Scientist: The target is tRNA-guanine(15) transglycosylase: MAKTSRADLRTTADYQFGRGAGDALFPAEAHLEIDYSTGGRPSQIHAPDGRLASMGTDGRFTLGFAGGRRLHDHLDAPAYRVYVGDESEPFVRDGENTFAKFVDDCGSEIRPGDEVLVVHEGGELLGVGRAELSATGMQDFQTGMAVMVREGVEEYVDAEA

The starting antibody Fv is: VH: EVQLVQSGAEVKKPGESLKISCKGSGYTFTKRYIGWVRQMPGKGLEWMGMIAARNSSTYYSEKFKVQVTISADKSISTAYLQWSSLKASDTAMYYCARKLVGSLGAYGYWGQGTLVTVSS VL: DIVMTQTPLSLSVTPGQPASISCRSSQSLLWMGGSSYLHWYLQKPGQSPQLLIYEASIRLSGVPDRFSGSGSGTDFTLKISRVEAEDVGVYYCMQKHEFPATFGQGTKVEIK

How does it sit?

Colleague: Every structure and outcome here is a computational prediction, and none comes from an assay. Numbering is sequential along each chain; HC and LC mark the antibody's heavy and light chains, and unmarked residues are the target's.

The HC loops cover Pro90 and Phe91 and set positive charges against Glu89, Asp94, Glu154 and Asp158. The LC loops reach Glu96, Asn97 and a patch where Met148 lies near Arg130 and Arg150. This design is our first reference.

Scientist: What about LC Met32 to Phe with LC Phe99 to Val?

Colleague: The methionine lies against Arg130, Met148 and Arg150, the phenylalanine against Glu96. The mutant ranks far worse. No reliable pose emerges, so the cause is unclear.

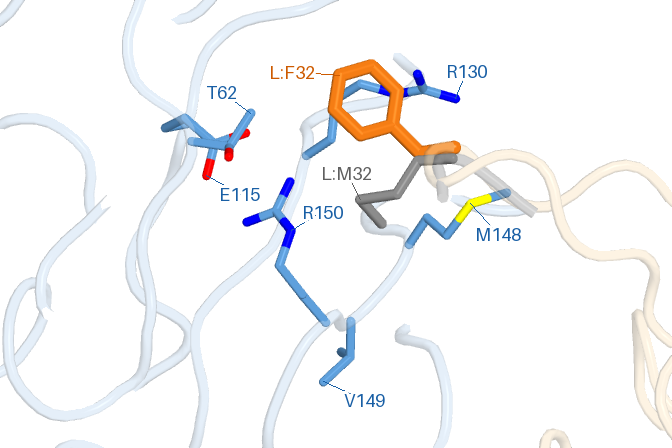
LC Met32 to Phe, overlaid on the reference pose near Arg130, Met148 and Arg150, with the old side chain gray, the new orange and target residues blue. Each close-up shows one of several predicted models, with close polar atoms joined by dashes; some don't hold up in repeat predictions, and the text doesn't count them.

Scientist: HC Ser57 to Arg with LC Tyr37 to Ile?

Colleague: The serine hydrogen-bonds to Asp86's backbone and touches Glu87 and Phe91; the tyrosine hydrogen-bonds to Asn97. This ranks far worse, with no dependable placement. Losing either bond might matter.

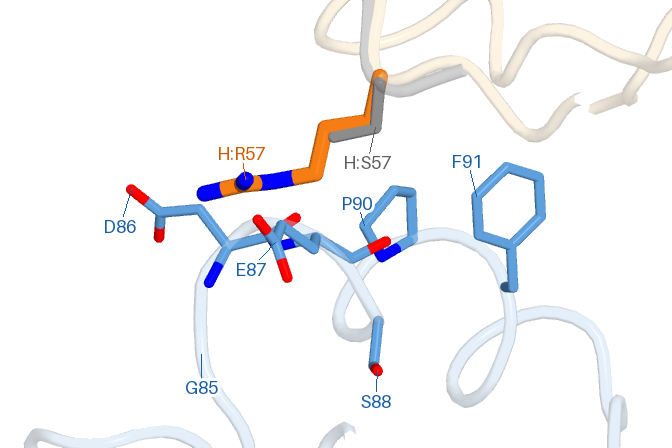
HC Ser57 to Arg, overlaid near Asp86, Glu87 and Phe91.

Scientist: HC Lys99 to His, plus LC Leu30 to Val?

Colleague: The lysine holds Asp94 by a salt bridge and a bond to its backbone; the leucine grazes Met148. The pair ranks far worse. Its pose is uncertain, but mostly neutral histidine probably replaces that charge poorly.

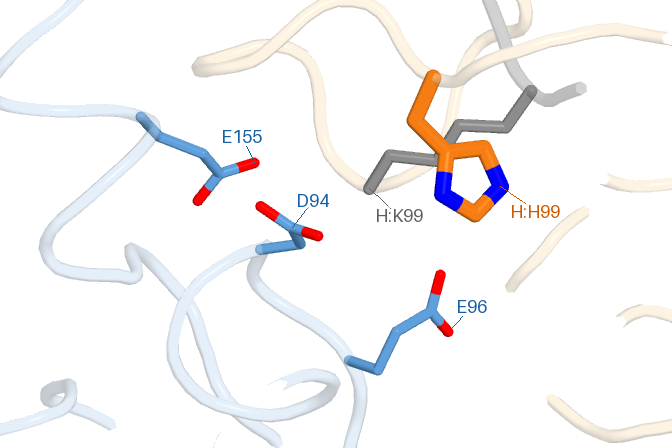
HC Lys99 to His near Asp94, Glu96 and Glu155.

Scientist: HC Asn55 to Met and LC Trp31 to Met?

Colleague: The asparagine bonds to Asp86's backbone and touches Pro90, while the tryptophan covers Met148. Together the changes rank far worse, leaving no clear pose. Methionine offers neither amide nor ring, and either loss could contribute.

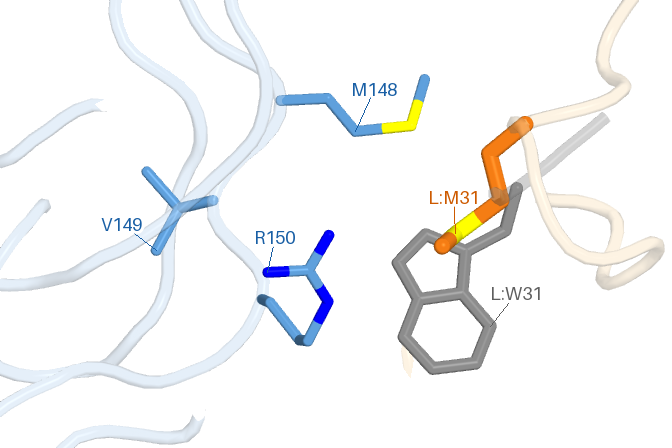
LC Trp31 to Met, overlaid near Met148 and Arg150.

Scientist: And LC Met32 to Asp alone?

Colleague: Replacing the methionine beside Arg130, Met148 and Arg150 leaves the ranking about level, so the reference stays. Aspartate forms salt bridges with both arginines, and LC Trp31 gains contact with Arg150. Repulsion from nearby Glu115 and lost packing may cancel the gain.

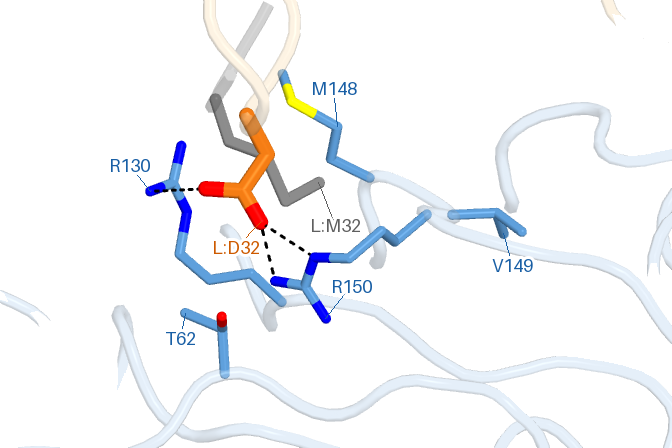
LC Met32 to Asp near Arg130 and Arg150.

Scientist: LC Met32 to Glu with LC Tyr37 to Ser?

Colleague: That alters the same methionine and Asn97's hydrogen-bond partner. It ranks far worse and cannot be placed reliably. Since LC position 32 tolerates aspartate, I suspect the missing tyrosine, though nothing isolates it.

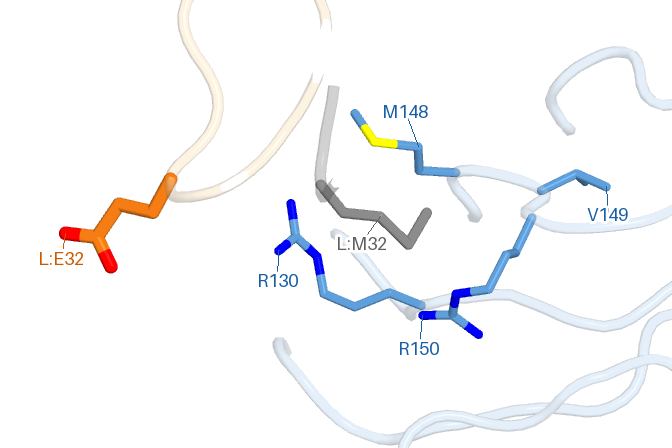
LC Met32 to Glu, overlaid near Arg130 and Arg150.

Scientist: HC Arg54 to Glu with LC Phe99 to Ile?

Colleague: The arginine pairs with Glu89 and lies along Pro90 and the like-charged Arg93; the phenylalanine touches Glu96. The ranking is far worse, the pose unresolved. Repulsion from Glu89 is one possible cause.

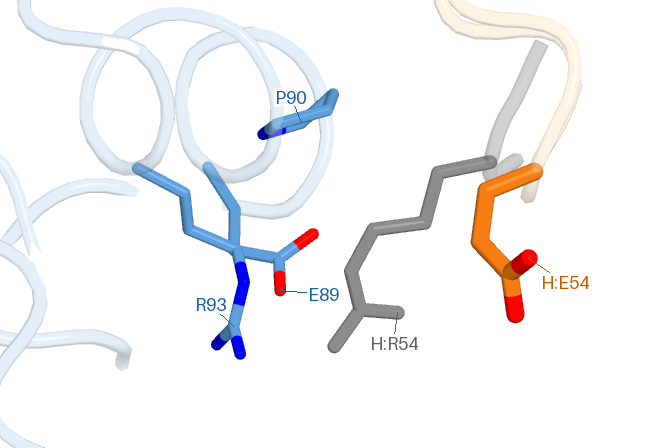
HC Arg54 to Glu, overlaid near Glu89, Pro90 and Arg93.

Scientist: What does HC Tyr33 to Val do?

Colleague: The tyrosine contacts Phe91 and Asp94 and hydrogen-bonds to Glu96. Valine ranks better, and this mutant becomes the reference. It keeps the first two contacts and bonds to Asp94 through its own backbone, while the backbone of HC Gly102 bonds to Glu155. A smaller side chain may let the loops settle closer, outweighing the loss of the Glu96 bond and HC Lys99's salt bridge.

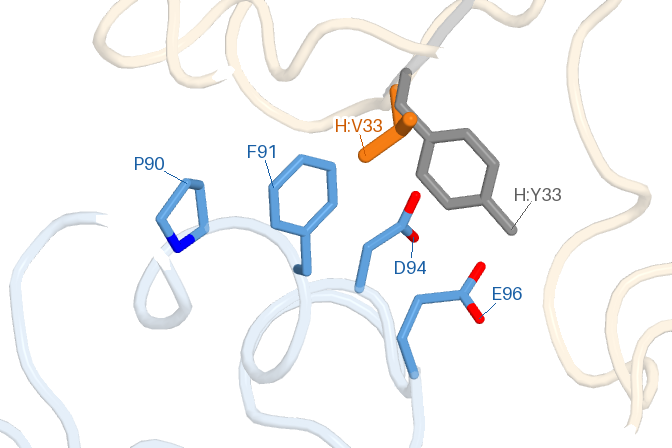
HC Tyr33 to Val near Phe91, Asp94 and Glu96.

Scientist: LC Met32 to Gly with LC His97 to Leu?

Colleague: The methionine still spans the arginine patch, and the histidine touches Met145. This one ranks worse. Glycine hardly reaches Arg130, while leucine meets Met148 and bonds to Asn97 through its backbone. Reduced cover of the patch may be the cost.

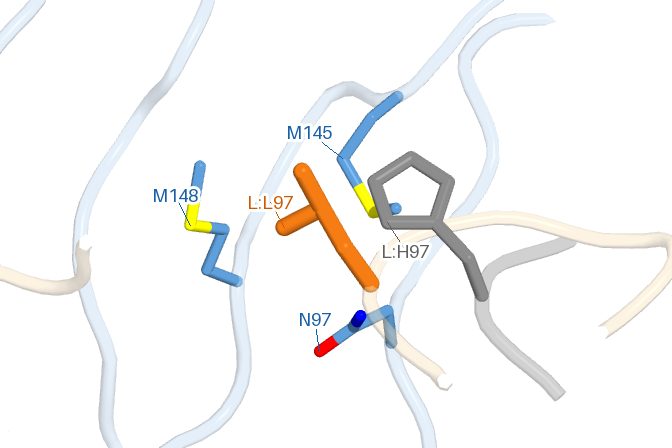
LC His97 to Leu near Asn97, Met145 and Met148.

Scientist: HC Arg32 to Gly?

Colleague: That arginine forms salt bridges with Asp94 and Asp158. Without it, the design ranks worse. Glycine makes no lasting contact, and the backbone bonds from HC Val33 and HC Gly102 disappear, although HC Lys99 regains its Asp94 bridge. The arginine probably both supplies charge and seats the loops.

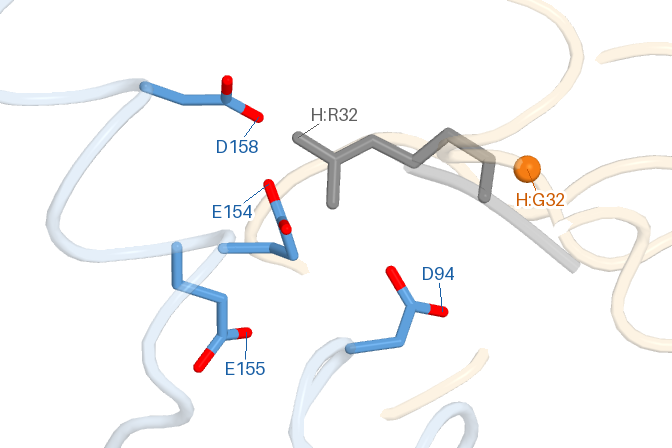
HC Arg32 to Gly near Asp94 and Asp158.

Scientist: HC Arg32 to Met with HC Ser57 to Arg?

Colleague: These replace the same bridging arginine and the serine beside Asp86, Glu87 and Phe91. The mutant ranks far worse, without a trustworthy pose. Lost charge and crowding at HC position 57 are both plausible.

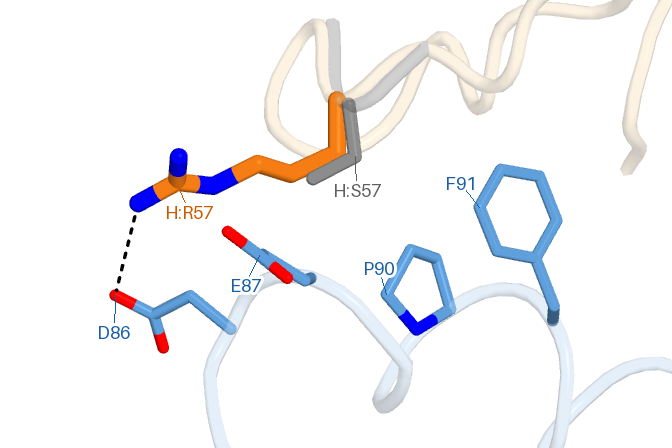
HC Ser57 to Arg near Asp86, Glu87 and Phe91.

Scientist: LC Trp31 to Phe with LC Met32 to Asp?

Colleague: Both old residues touch Met148, and the methionine also meets Arg130 and Arg150. The combination ranks better, so both changes join the reference. Phenylalanine rests against Met148 and Arg150, and aspartate pairs with Arg150, though Glu115 remains close. Aspartate alone makes little difference in the starting design, so the smaller ring may help, by itself or in partnership.

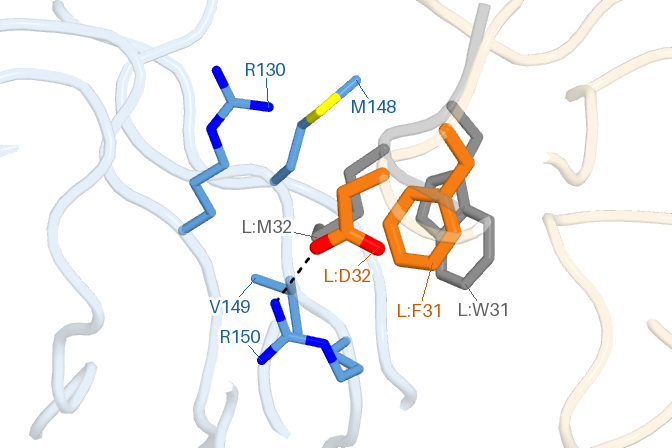
LC Trp31 to Phe and LC Met32 to Asp near Met148 and Arg150.

Scientist: HC Lys31 to Tyr with LC Phe99 to Leu?

Colleague: The lysine bridges Glu154 and Asp158; LC Phe99 now touches the target's own Phe99. This mutant ranks better and takes over as the reference. Tyrosine lies along Glu154, Val157 and Asp158, and leucine keeps the Phe99 contact. HC Arg32 gains a salt bridge to Glu160 and a bond to Asp158's backbone. Broader contact may repay the lost charge, but neither change can be credited alone.

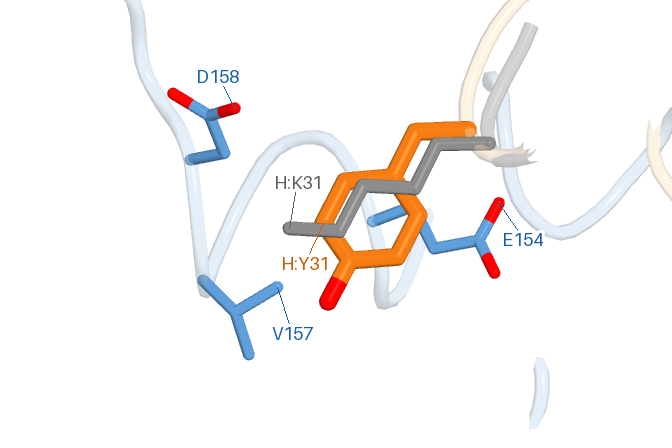
HC Lys31 to Tyr near Glu154, Val157 and Asp158.

Scientist: LC Lys96 to Glu with LC Leu99 to Met?

Colleague: The lysine pairs with the target's Glu96, and the leucine meets its Phe99. The result ranks far worse. No convincing pose appears, but an acid facing Glu96 would likely be repelled.

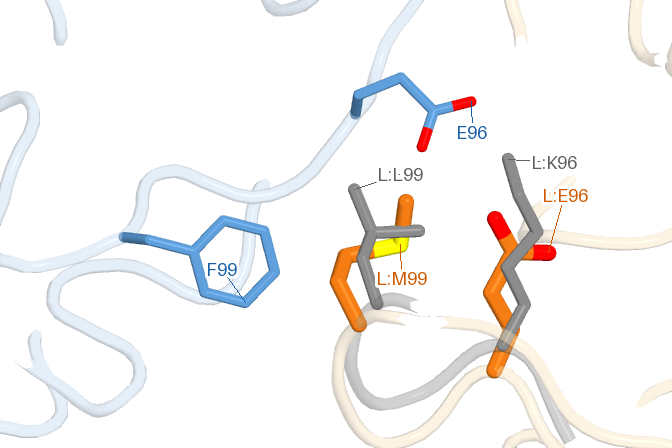
LC Lys96 to Glu and LC Leu99 to Met, overlaid near the target's Glu96 and Phe99.

Scientist: HC Asn55 to His with LC Lys96 to Asn?

Colleague: HC Asn55 contacts Asp86's backbone and Pro90, and the lysine bridges to Glu96. Replacing both ranks far worse, with the placement in doubt. Either polar link may be missed.

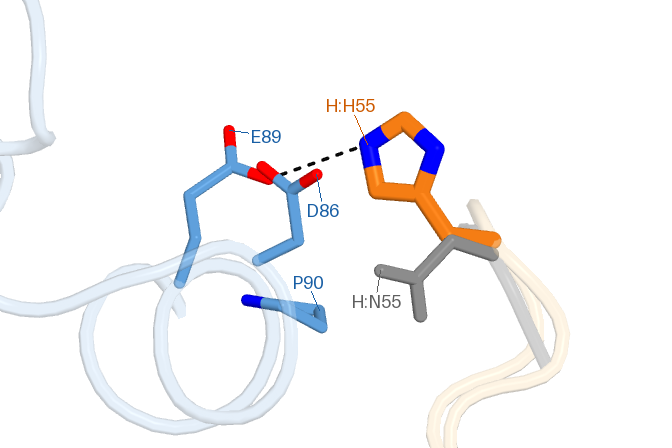
HC Asn55 to His near Asp86, Glu89 and Pro90.

Scientist: HC Arg54 to Glu with HC Val101 to Gly?

Colleague: Here the arginine bridges Glu89 and Glu154, and the valine touches Glu155, Ala159 and Glu160. The mutant ranks worse. Glutamate only brushes Pro90, while glycine's backbone bonds to Glu160 and Ala161. Those bonds apparently fail to make up for the lost bridges and packing.

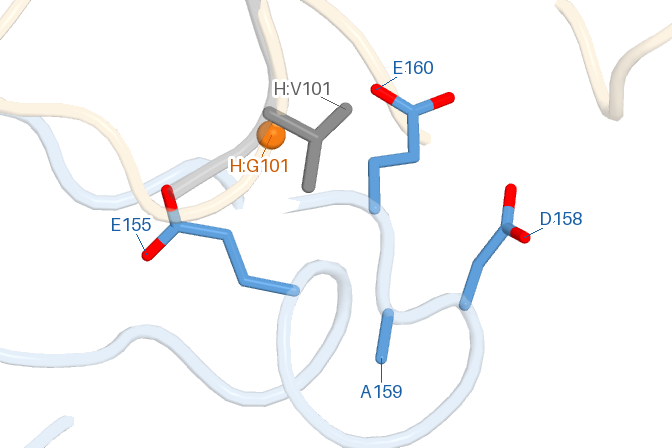
HC Val101 to Gly near Glu155, Ala159 and Glu160.

Scientist: HC Thr28 to Asn with LC Lys96 to Asn?

Colleague: The threonine skims Asp158, and the lysine pairs with Glu96. This ranks far worse. HC Asn28 finds no stable partner, LC Asn96 scarcely reaches Asn97, and HC Tyr31 and HC Arg32 lose contacts around Asp158 and Glu160. Every mutant lacking LC Lys96 falls sharply, suggesting its salt bridge matters, though each carries a second change.

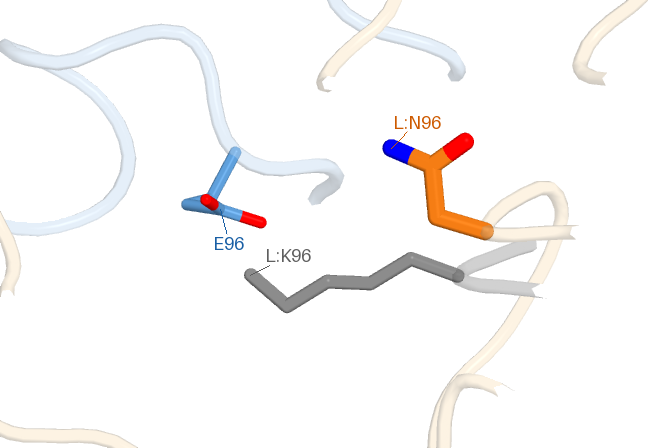
LC Lys96 to Asn near the target's Glu96.

Scientist: Which design comes out on top?

Colleague: The one combining HC Lys31 to Tyr, HC Tyr33 to Val, LC Trp31 to Phe, LC Met32 to Asp and LC Phe99 to Leu. It ranks far better than the start, with a confidently predicted interface. Its sequence is: VH: EVQLVQSGAEVKKPGESLKISCKGSGYTFTYRVIGWVRQMPGKGLEWMGMIAARNSSTYYSEKFKVQVTISADKSISTAYLQWSSLKASDTAMYYCARKLVGSLGAYGYWGQGTLVTVSS VL: DIVMTQTPLSLSVTPGQPASISCRSSQSLLFDGGSSYLHWYLQKPGQSPQLLIYEASIRLSGVPDRFSGSGSGTDFTLKISRVEAEDVGVYYCMQKHELPATFGQGTKVEIK

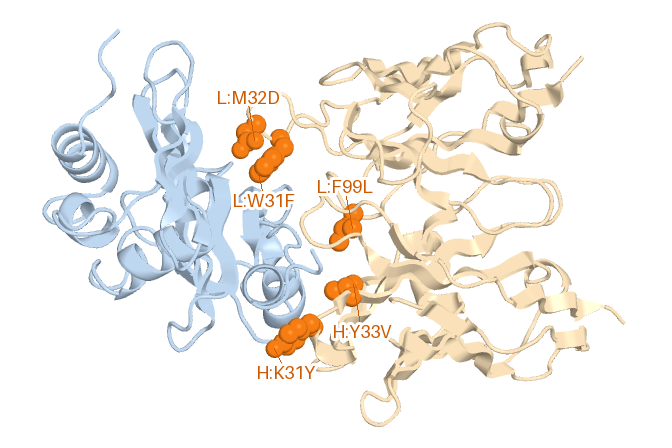
The whole final complex, with the target pale blue, the binder pale orange and side chains that differ from the start as orange spheres.

Scientist: What does this target want from a binder?

Colleague: The predictions favor positive side chains facing its acids: HC Arg32 at Asp94 and Glu160, HC Arg54 at Glu89 and Glu154, HC Lys99 at Asp94 and Glu155, and LC Lys96 at Glu96. Of these, only HC Arg32 is supported by a single change.

For packing, they favor a compact valine at HC 33 against Phe91, tyrosine at HC 31 along Val157, and leucine at LC 99 against the target's Phe99. The Met148 and Arg150 patch suits phenylalanine at LC 31 together with aspartate at LC 32.

They also favor keeping the hydrogen bonds from HC Asn55 and LC Tyr37, and avoiding a bulky arginine at HC 57 or an acid at HC 54 or LC 96, although those cautions all rest on paired changes.